# Nanobody variants against Bacillus subtilis BrxC

The target is the monothiol bacilliredoxin BrxC from Bacillus subtilis.

Target sequence: MAKQLIQSEEEFKRIAEQEGVFVFLKHSTTCPISQAAFHEFDAFANQHEDVPAYYLQVQEARPLSNFIAETYGVKHESPQIFIIQNGEVKWHTSHSQITEAAIEQHLS

Starting nanobody, numbered sequentially along the chain: QLQLVESGGGLVQAGGSMRLSCAASRNIDDYYVGWHRQAPGKQRELVAKIEYGKTYYADSVKGRFTISRDNTKNTVYLQMNSLKVEDTAVYYCAARESRFSPAYWGQGTQVTVSS

Backbone model:
Amino acid sequence: MAKQLIQSEEEFKRIAEQEGVFVFLKHSTTCPISQAAFHEFDAFANQHEDVPAYYLQVQEARPLSNFIAETYGVKHESPQIFIIQNGEVKWHTSHSQITEAAIEQHLS
Amino acid sequence: QLQLVESGGGLVQAGGSMRLSCAASRNIDDYYVGWHRQAPGKQRELVAKIEYGKTYYADSVKGRFTISRDNTKNTVYLQMNSLKVEDTAVYYCAARESRFSPAYWGQGTQVTVSS
Repeated sequence: MAKQLIQSEEEFKRIAEQEGVFVFLKHSTTCPISQAAFHEFDAFANQHEDVPAYYLQVQEARPLSNFIAETYGVKHESPQIFIIQNGEVKWHTSHSQITEAAIEQHLS
Repeated sequence: QLQLVESGGGLVQAGGSMRLSCAASRNIDDYYVGWHRQAPGKQRELVAKIEYGKTYYADSVKGRFTISRDNTKNTVYLQMNSLKVEDTAVYYCAARESRFSPAYWGQGTQVTVSS
């Protein structure tokens, strides 16, 4: 399916324990830079339906946002995207660096 | 609490081999263990890990590097063969209780592969 909103640590853990790769976006609905990143992420998800794509809305899921930063030791940014493979962060970036092309480039 | 100390790094010619060791200050039998590396200007990346007996390798090192552990010595190893200049990085040992626990990290050991 297309991109999915997740809201809790429990949902994230179920996703992140599985084998394979997924992408995960921290999105801030009140920030124009994050709206642009969300558009790029959505375009990626629509072009790559074989790659699970998830996001959170930072202001509505702050505990999950903090959990991710603590779990992977990556400083919180917003917007911020992760490529996670087999329980490890393969790549992450933030702000205007989040583009469909950048996500595609770091998948393989 | 848990301390990890890497050793075995240094300078090596391309095509050569090197073995890194990571000594843990106590028993880590139930930990997920692994090696990461960070080259200048790049993000730290997974090199290899062991999770409950299953091994994972980065595509860039598959077939050249081997992770192993000796639980009687609380030590994790990384055997690196057919080294390339692109393998130049600081190599870090990591151990964690689960995928969702923060990792303990060693101080790192420099590996430099010269042409």

All structures and binding outcomes here are computed predictions, not measurements.

## Step 1: R99→L + P102→N

In the binder's CDR3, R99 hydrogen-bonds to the backbone of target A16 and E17 and rests against N86 and G87, while P102 grazes target E70 and T71. Predicted binding is far weaker, so the starting design remains the reference. No reliable pose emerges. Leucine cannot make arginine's side-chain hydrogen bonds, and losing proline may loosen the loop; either could be responsible.

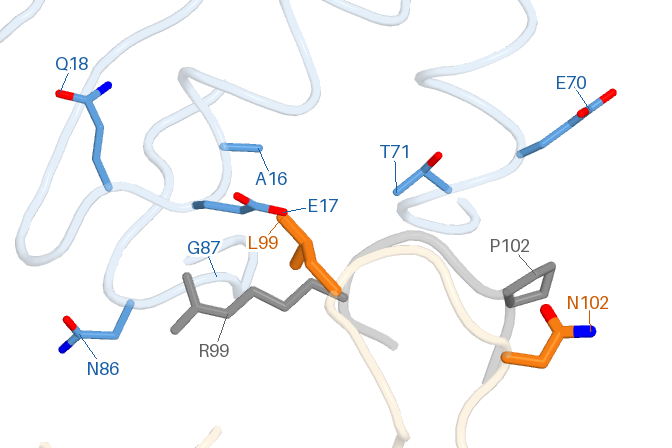
R99→L + P102→N with target A16, E17, T71 and N86, showing old side chains in gray, new ones in orange and target residues in blue. Only one of the repeated predictions is pictured each time, with dashes for its possible hydrogen bonds; a bond that most other predictions lack is treated as absent in the text.

## Step 2: Y52→D + G53→D

Neither CDR2 residue has a stable contact with the target. The variant ranks better and becomes the reference. The aspartates make no lasting contact either, but binder R96 moves its hydrogen bond from the backbone of target T71 to that of G87, and binder E51 now lies near the like-charged target E88. These contacts do not clearly explain the gain.

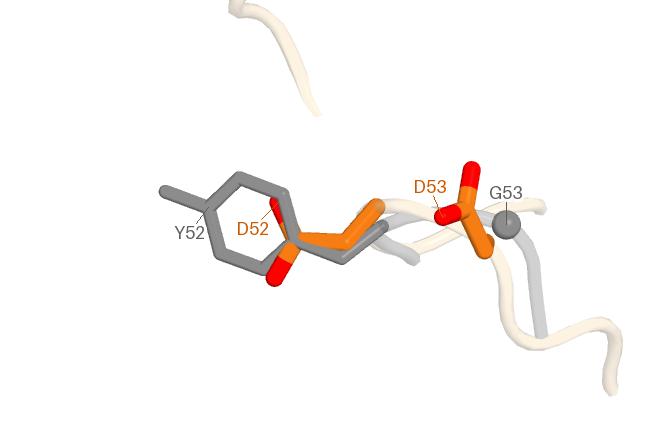
Y52→D + G53→D, with no target residue near enough to draw.

## Step 3: S98→G + F100→Y + A103→L

In CDR3, F100 lies against the target's helical residues F12, K13, A16, E17, F67 and T71, while S98 and A103 have no regular partner. This combination ranks far worse and is dropped. Its placement on the target is uncertain. Glycine may make the loop too flexible, or the larger side chains may fit poorly.

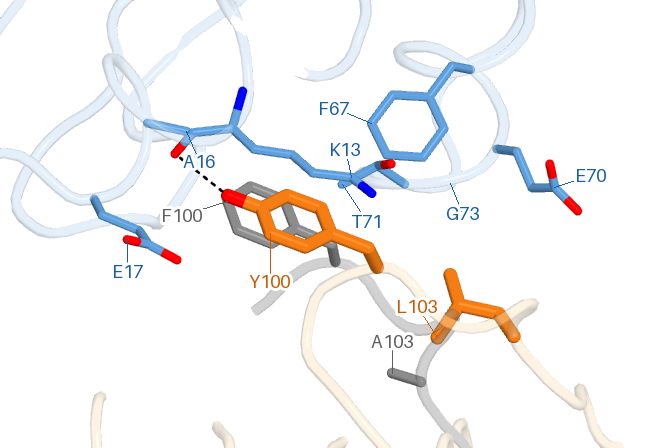
F100→Y + A103→L with target K13, A16, E17, F67 and T71.

## Step 4: F100→Y + A103→L

The same mutations at helix-facing F100 and unengaged A103 now come with S98 retained. Predicted binding is stronger, and both are carried forward.

Y100 sits against target K13 and E17 and hydrogen-bonds through its backbone to T71, which L103 just brushes. Binder R99 settles against target A16 and E17, trading a bond to the A16 backbone for one to Q18, while binder H36 loses its bond to target E88. Neither mutation can be credited alone. The comparison does isolate S98→G as the damaging addition in step 3, plausibly through loop flexibility.

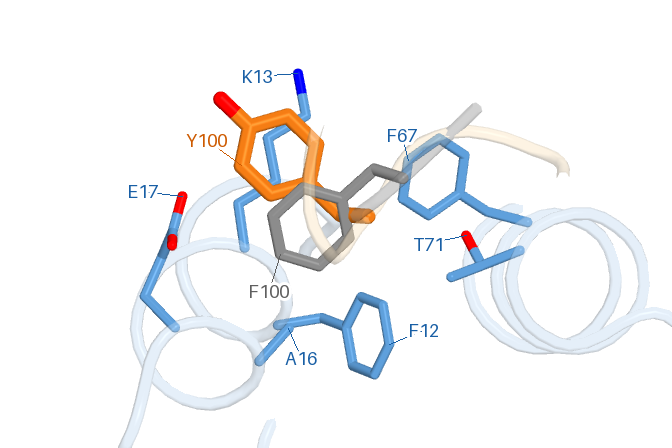
F100→Y with target F12, K13, A16, E17, F67 and T71.

## Step 5: D53→G + K54→S + S98→R

In the reference, D53 and K54 in CDR2 and S98 in CDR3 all lack persistent target contacts. The result is much weaker predicted binding, and the reference stands. With no dependable pose, contacts offer no explanation, though altered loop shape or charge could contribute.

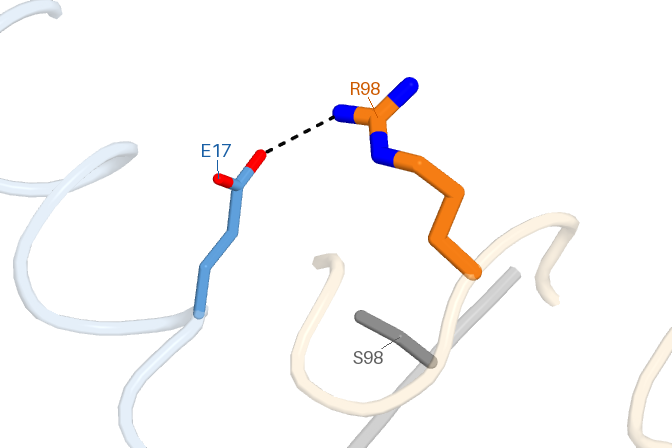
S98→R with target E17, the old binder overlaid on the new pose.

## Step 6: D53→G + S98→R

Binder K54 stays, and only the non-contacting D53 and S98 change. The pair also ranks far worse and is set aside. Again there is no trustworthy pose, so the loss does not require K54→S. Glycine may unsettle CDR2 here, although the starting design accommodates it beside Y52.

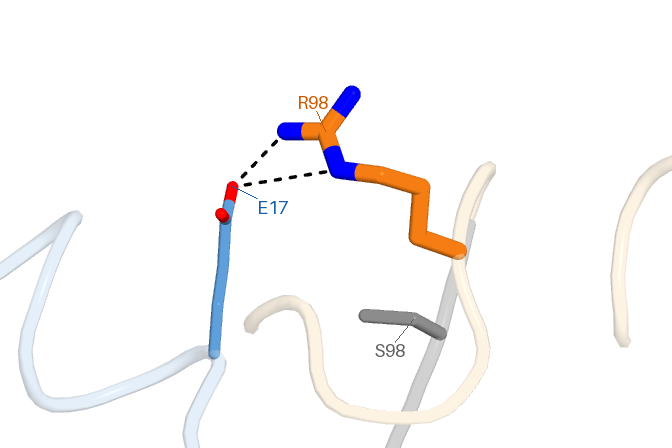
S98→R and target E17, with the old binder superimposed on the new pose.

## Step 7: R96→H + Y100→F

In CDR3, R96 forms a salt bridge with target E88 and a hydrogen bond to the G87 backbone, while Y100 meets target K13, E17 and T71. Predicted binding is far weaker, and neither mutation is kept.

H96 only skims target T71, and F100 lies against K13, A16, E17, F67 and T71. The binder shifts, and its Q43 and K49 lose their bonds to the backbones of target H92 and N86, respectively. That movement may underlie the loss, but it cannot be assigned to one mutation.

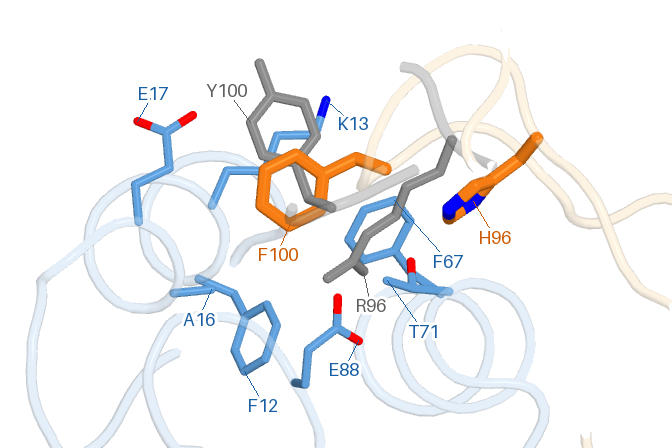
R96→H + Y100→F with target K13, E17, F67, T71 and E88.

## Step 8: Y32→H + S98→R

Neither Y32 in CDR1 nor S98 in CDR3 consistently reaches the target. The ranking is about the same, so the reference is unchanged. H32 remains unengaged, while R98 forms a salt bridge with target E17. Binder Y100 gains contact with target F67, and P102 with target E70. The salt bridge may barely repay the cost of shedding water. Since R98 is tolerated here, D53→G is the likelier source of the losses in steps 5 and 6.

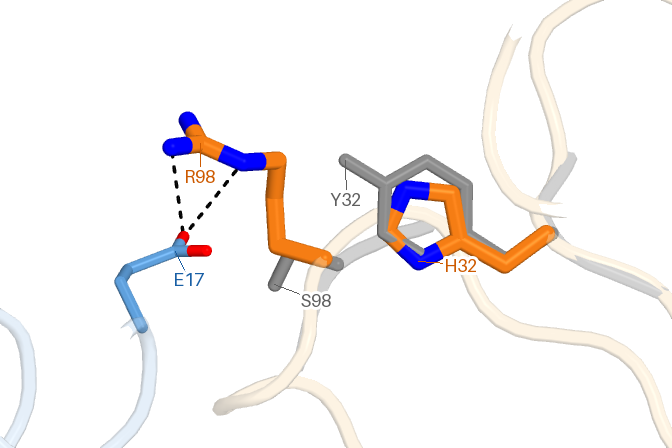
Y32→H + S98→R with target E17.

## Step 9: K49→S + R99→L

K49 in CDR2 pairs with target E88 and bonds to the N86 backbone. R99 in CDR3 lies across target A16, E17, N86 and G87, bonds to the backbones of E17, Q18 and N86, and forms a salt bridge with E19. Replacing both ranks far worse, and the variant is discarded. No pose is convincing, probably because two positive charges and their hydrogen bonds disappear from an acidic surface.

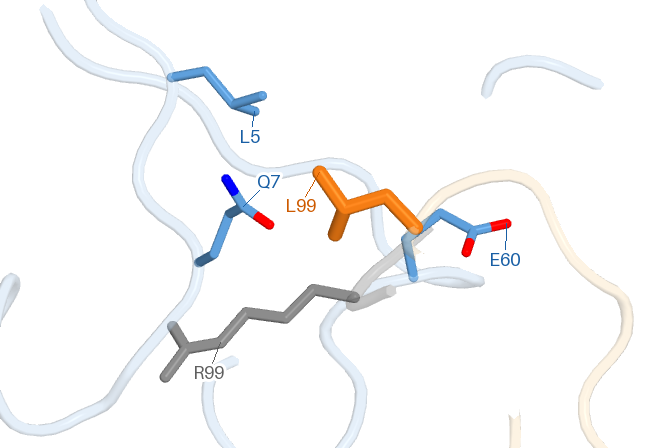
R99→L with target L5, Q7 and E60, the old binder overlaid on the new pose.

## Step 10: Y32→H + S98→R + L103→H

The mutations at non-contacting Y32 and S98 return, joined by one at CDR3 residue L103, which grazes target T71. Predicted binding is stronger, making this the new reference.

H32 still has no stable partner, R98 lightly touches target E17, H103 just reaches target E88, and binder P102 rests on target E70. Comparison with step 8 credits L103→H in this background. A polar ring may suit the surroundings of E88 better than leucine, though the contact is faint.

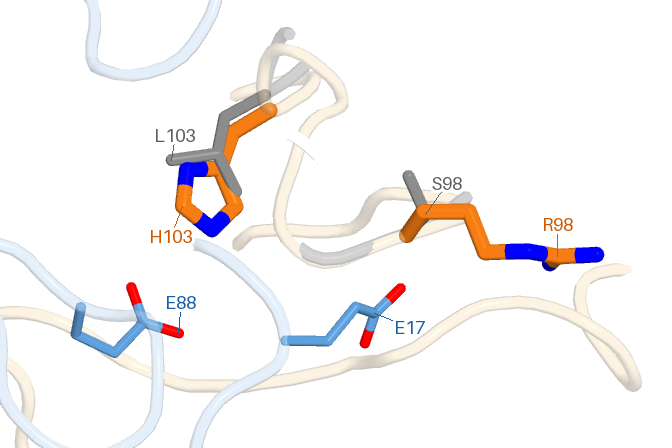
S98→R + L103→H with target E17 and E88.

## Step 11: Y56→K + Y100→E

Y56 in CDR2 hydrogen-bonds to target E19 and leans on E19 and N86. Binder Y100 covers target K13, E17 and F67, with a backbone bond to T71. The variant ranks much worse and is not retained. It has no well-defined pose. Losing both rings probably costs packing, and target E17 may repel the new glutamate.

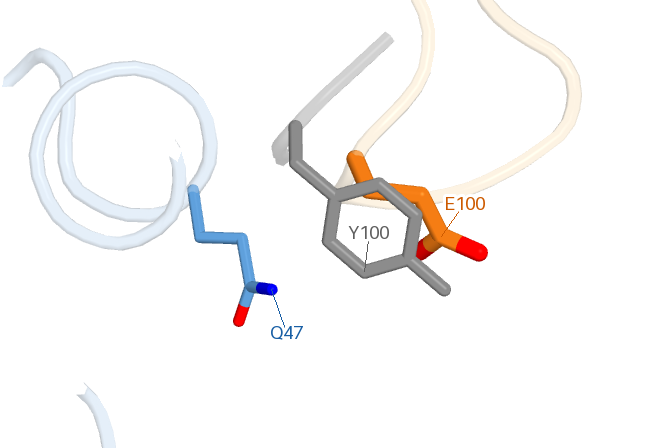
Y100→E with target Q47, the old binder superimposed on the new pose.

## Step 12: E51→R + H103→A

E51 in CDR2 sits near the like-charged target E19 and E88, and binder H103 brushes E88. Predicted binding is weaker, so the reference holds.

R51 finds no lasting partner, A103 grazes target T71, and binder Y56 loses its hold on target E19. Reversing an apparently repulsive charge thus yields no salt bridge. The loss could reflect disturbance of Y56, removal of the histidine, or both.

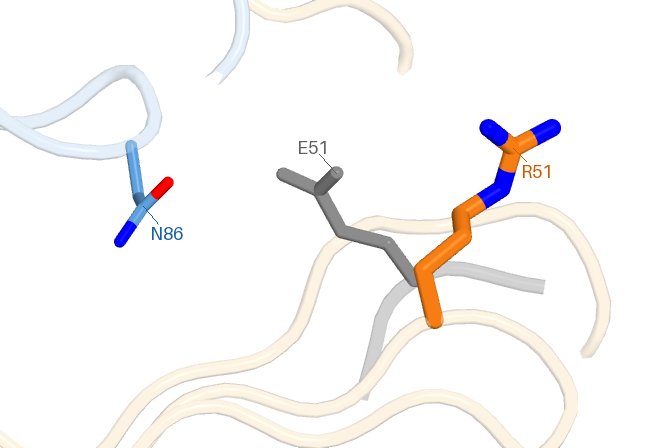
E51→R with target N86.

## Step 13: Y56→H + R96→N + R99→A

Binder Y56 contacts target E19 and N86, R96 engages G87 and E88, and R99 spans A16 through E19 as well as N86 and G87. The triple mutant ranks far worse and is dropped.

H56 keeps only target N86, N96 disengages, and A99 merely rests against A16 and E17. New salt bridges from binder K54 to target E19 and from R98 to target E17 apparently cannot replace the lost polar network.

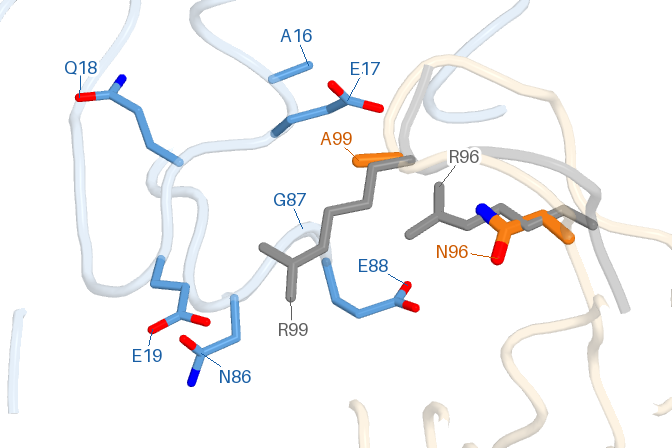
R96→N + R99→A with target A16 through E19 and N86 through E88.

## Step 14: R96→N + R98→H

Binder R96 bonds to the target G87 backbone and pairs with E88, while R98 only skims target E17. Predicted binding is essentially unchanged, and the reference is kept.

N96 makes no stable contact, and H98 stays at the edge of E17. Binder H103 now hydrogen-bonds to target E88 and K54 pairs with target E19, which may compensate. R96 therefore looks replaceable in this background, pointing to Y56→H, R99→A or both as the main cost in step 13.

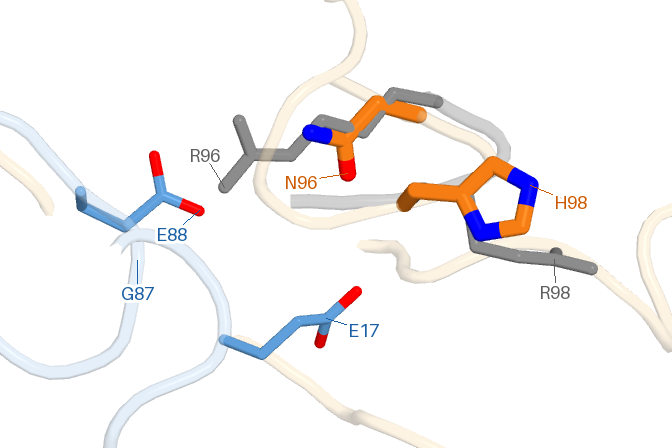
R96→N + R98→H with target E17, G87 and E88.

## Y32→H + Y52→D + G53→D + S98→R + F100→Y + A103→H

The best design overall is the reference from step 10, which also carries the mutations of steps 2 and 4. It ranks far better than the start, and its interface is predicted with confidence.

Final sequence: QLQLVESGGGLVQAGGSMRLSCAASRNIDDYHVGWHRQAPGKQRELVAKIEDDKTYYADSVKGRFTISRDNTKNTVYLQMNSLKVEDTAVYYCAARERRYSPHYWGQGTQVTVSS

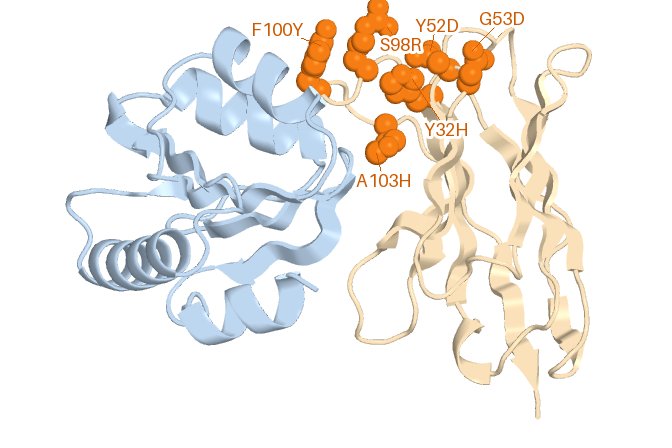
The whole final complex, with the target in pale blue, the binder in pale orange and side chains that differ from the start as orange spheres.

## What the predictions favor

The predictions favor positive, hydrogen-bonding side chains facing the target's acidic residues and nearby loop backbone: binder K49 at target N86 and E88, and R99 at target Q18 and E19. They also favor aromatic rings, with binder Y56 against target E19 and N86, and Y100 against target K13, E17 and F67. These four positions change only alongside others, so their individual importance is inferred. Framework Q43 on target H92 and L46 on target E88 also sit in the interface but are never varied.

At the binder's margins, histidine is preferred to leucine at 103, and the D52 and D53 pair is worth keeping despite its lack of contacts. Position 96 accepts asparagine in the variant carrying H98 and H103, and position 98 can hold serine, arginine or histidine. The rankings argue against glycine at 98 and probably at 53, against combinations that remove R99 or the two tyrosines, and against assuming that an extra salt bridge or a reversed charge will strengthen predicted binding.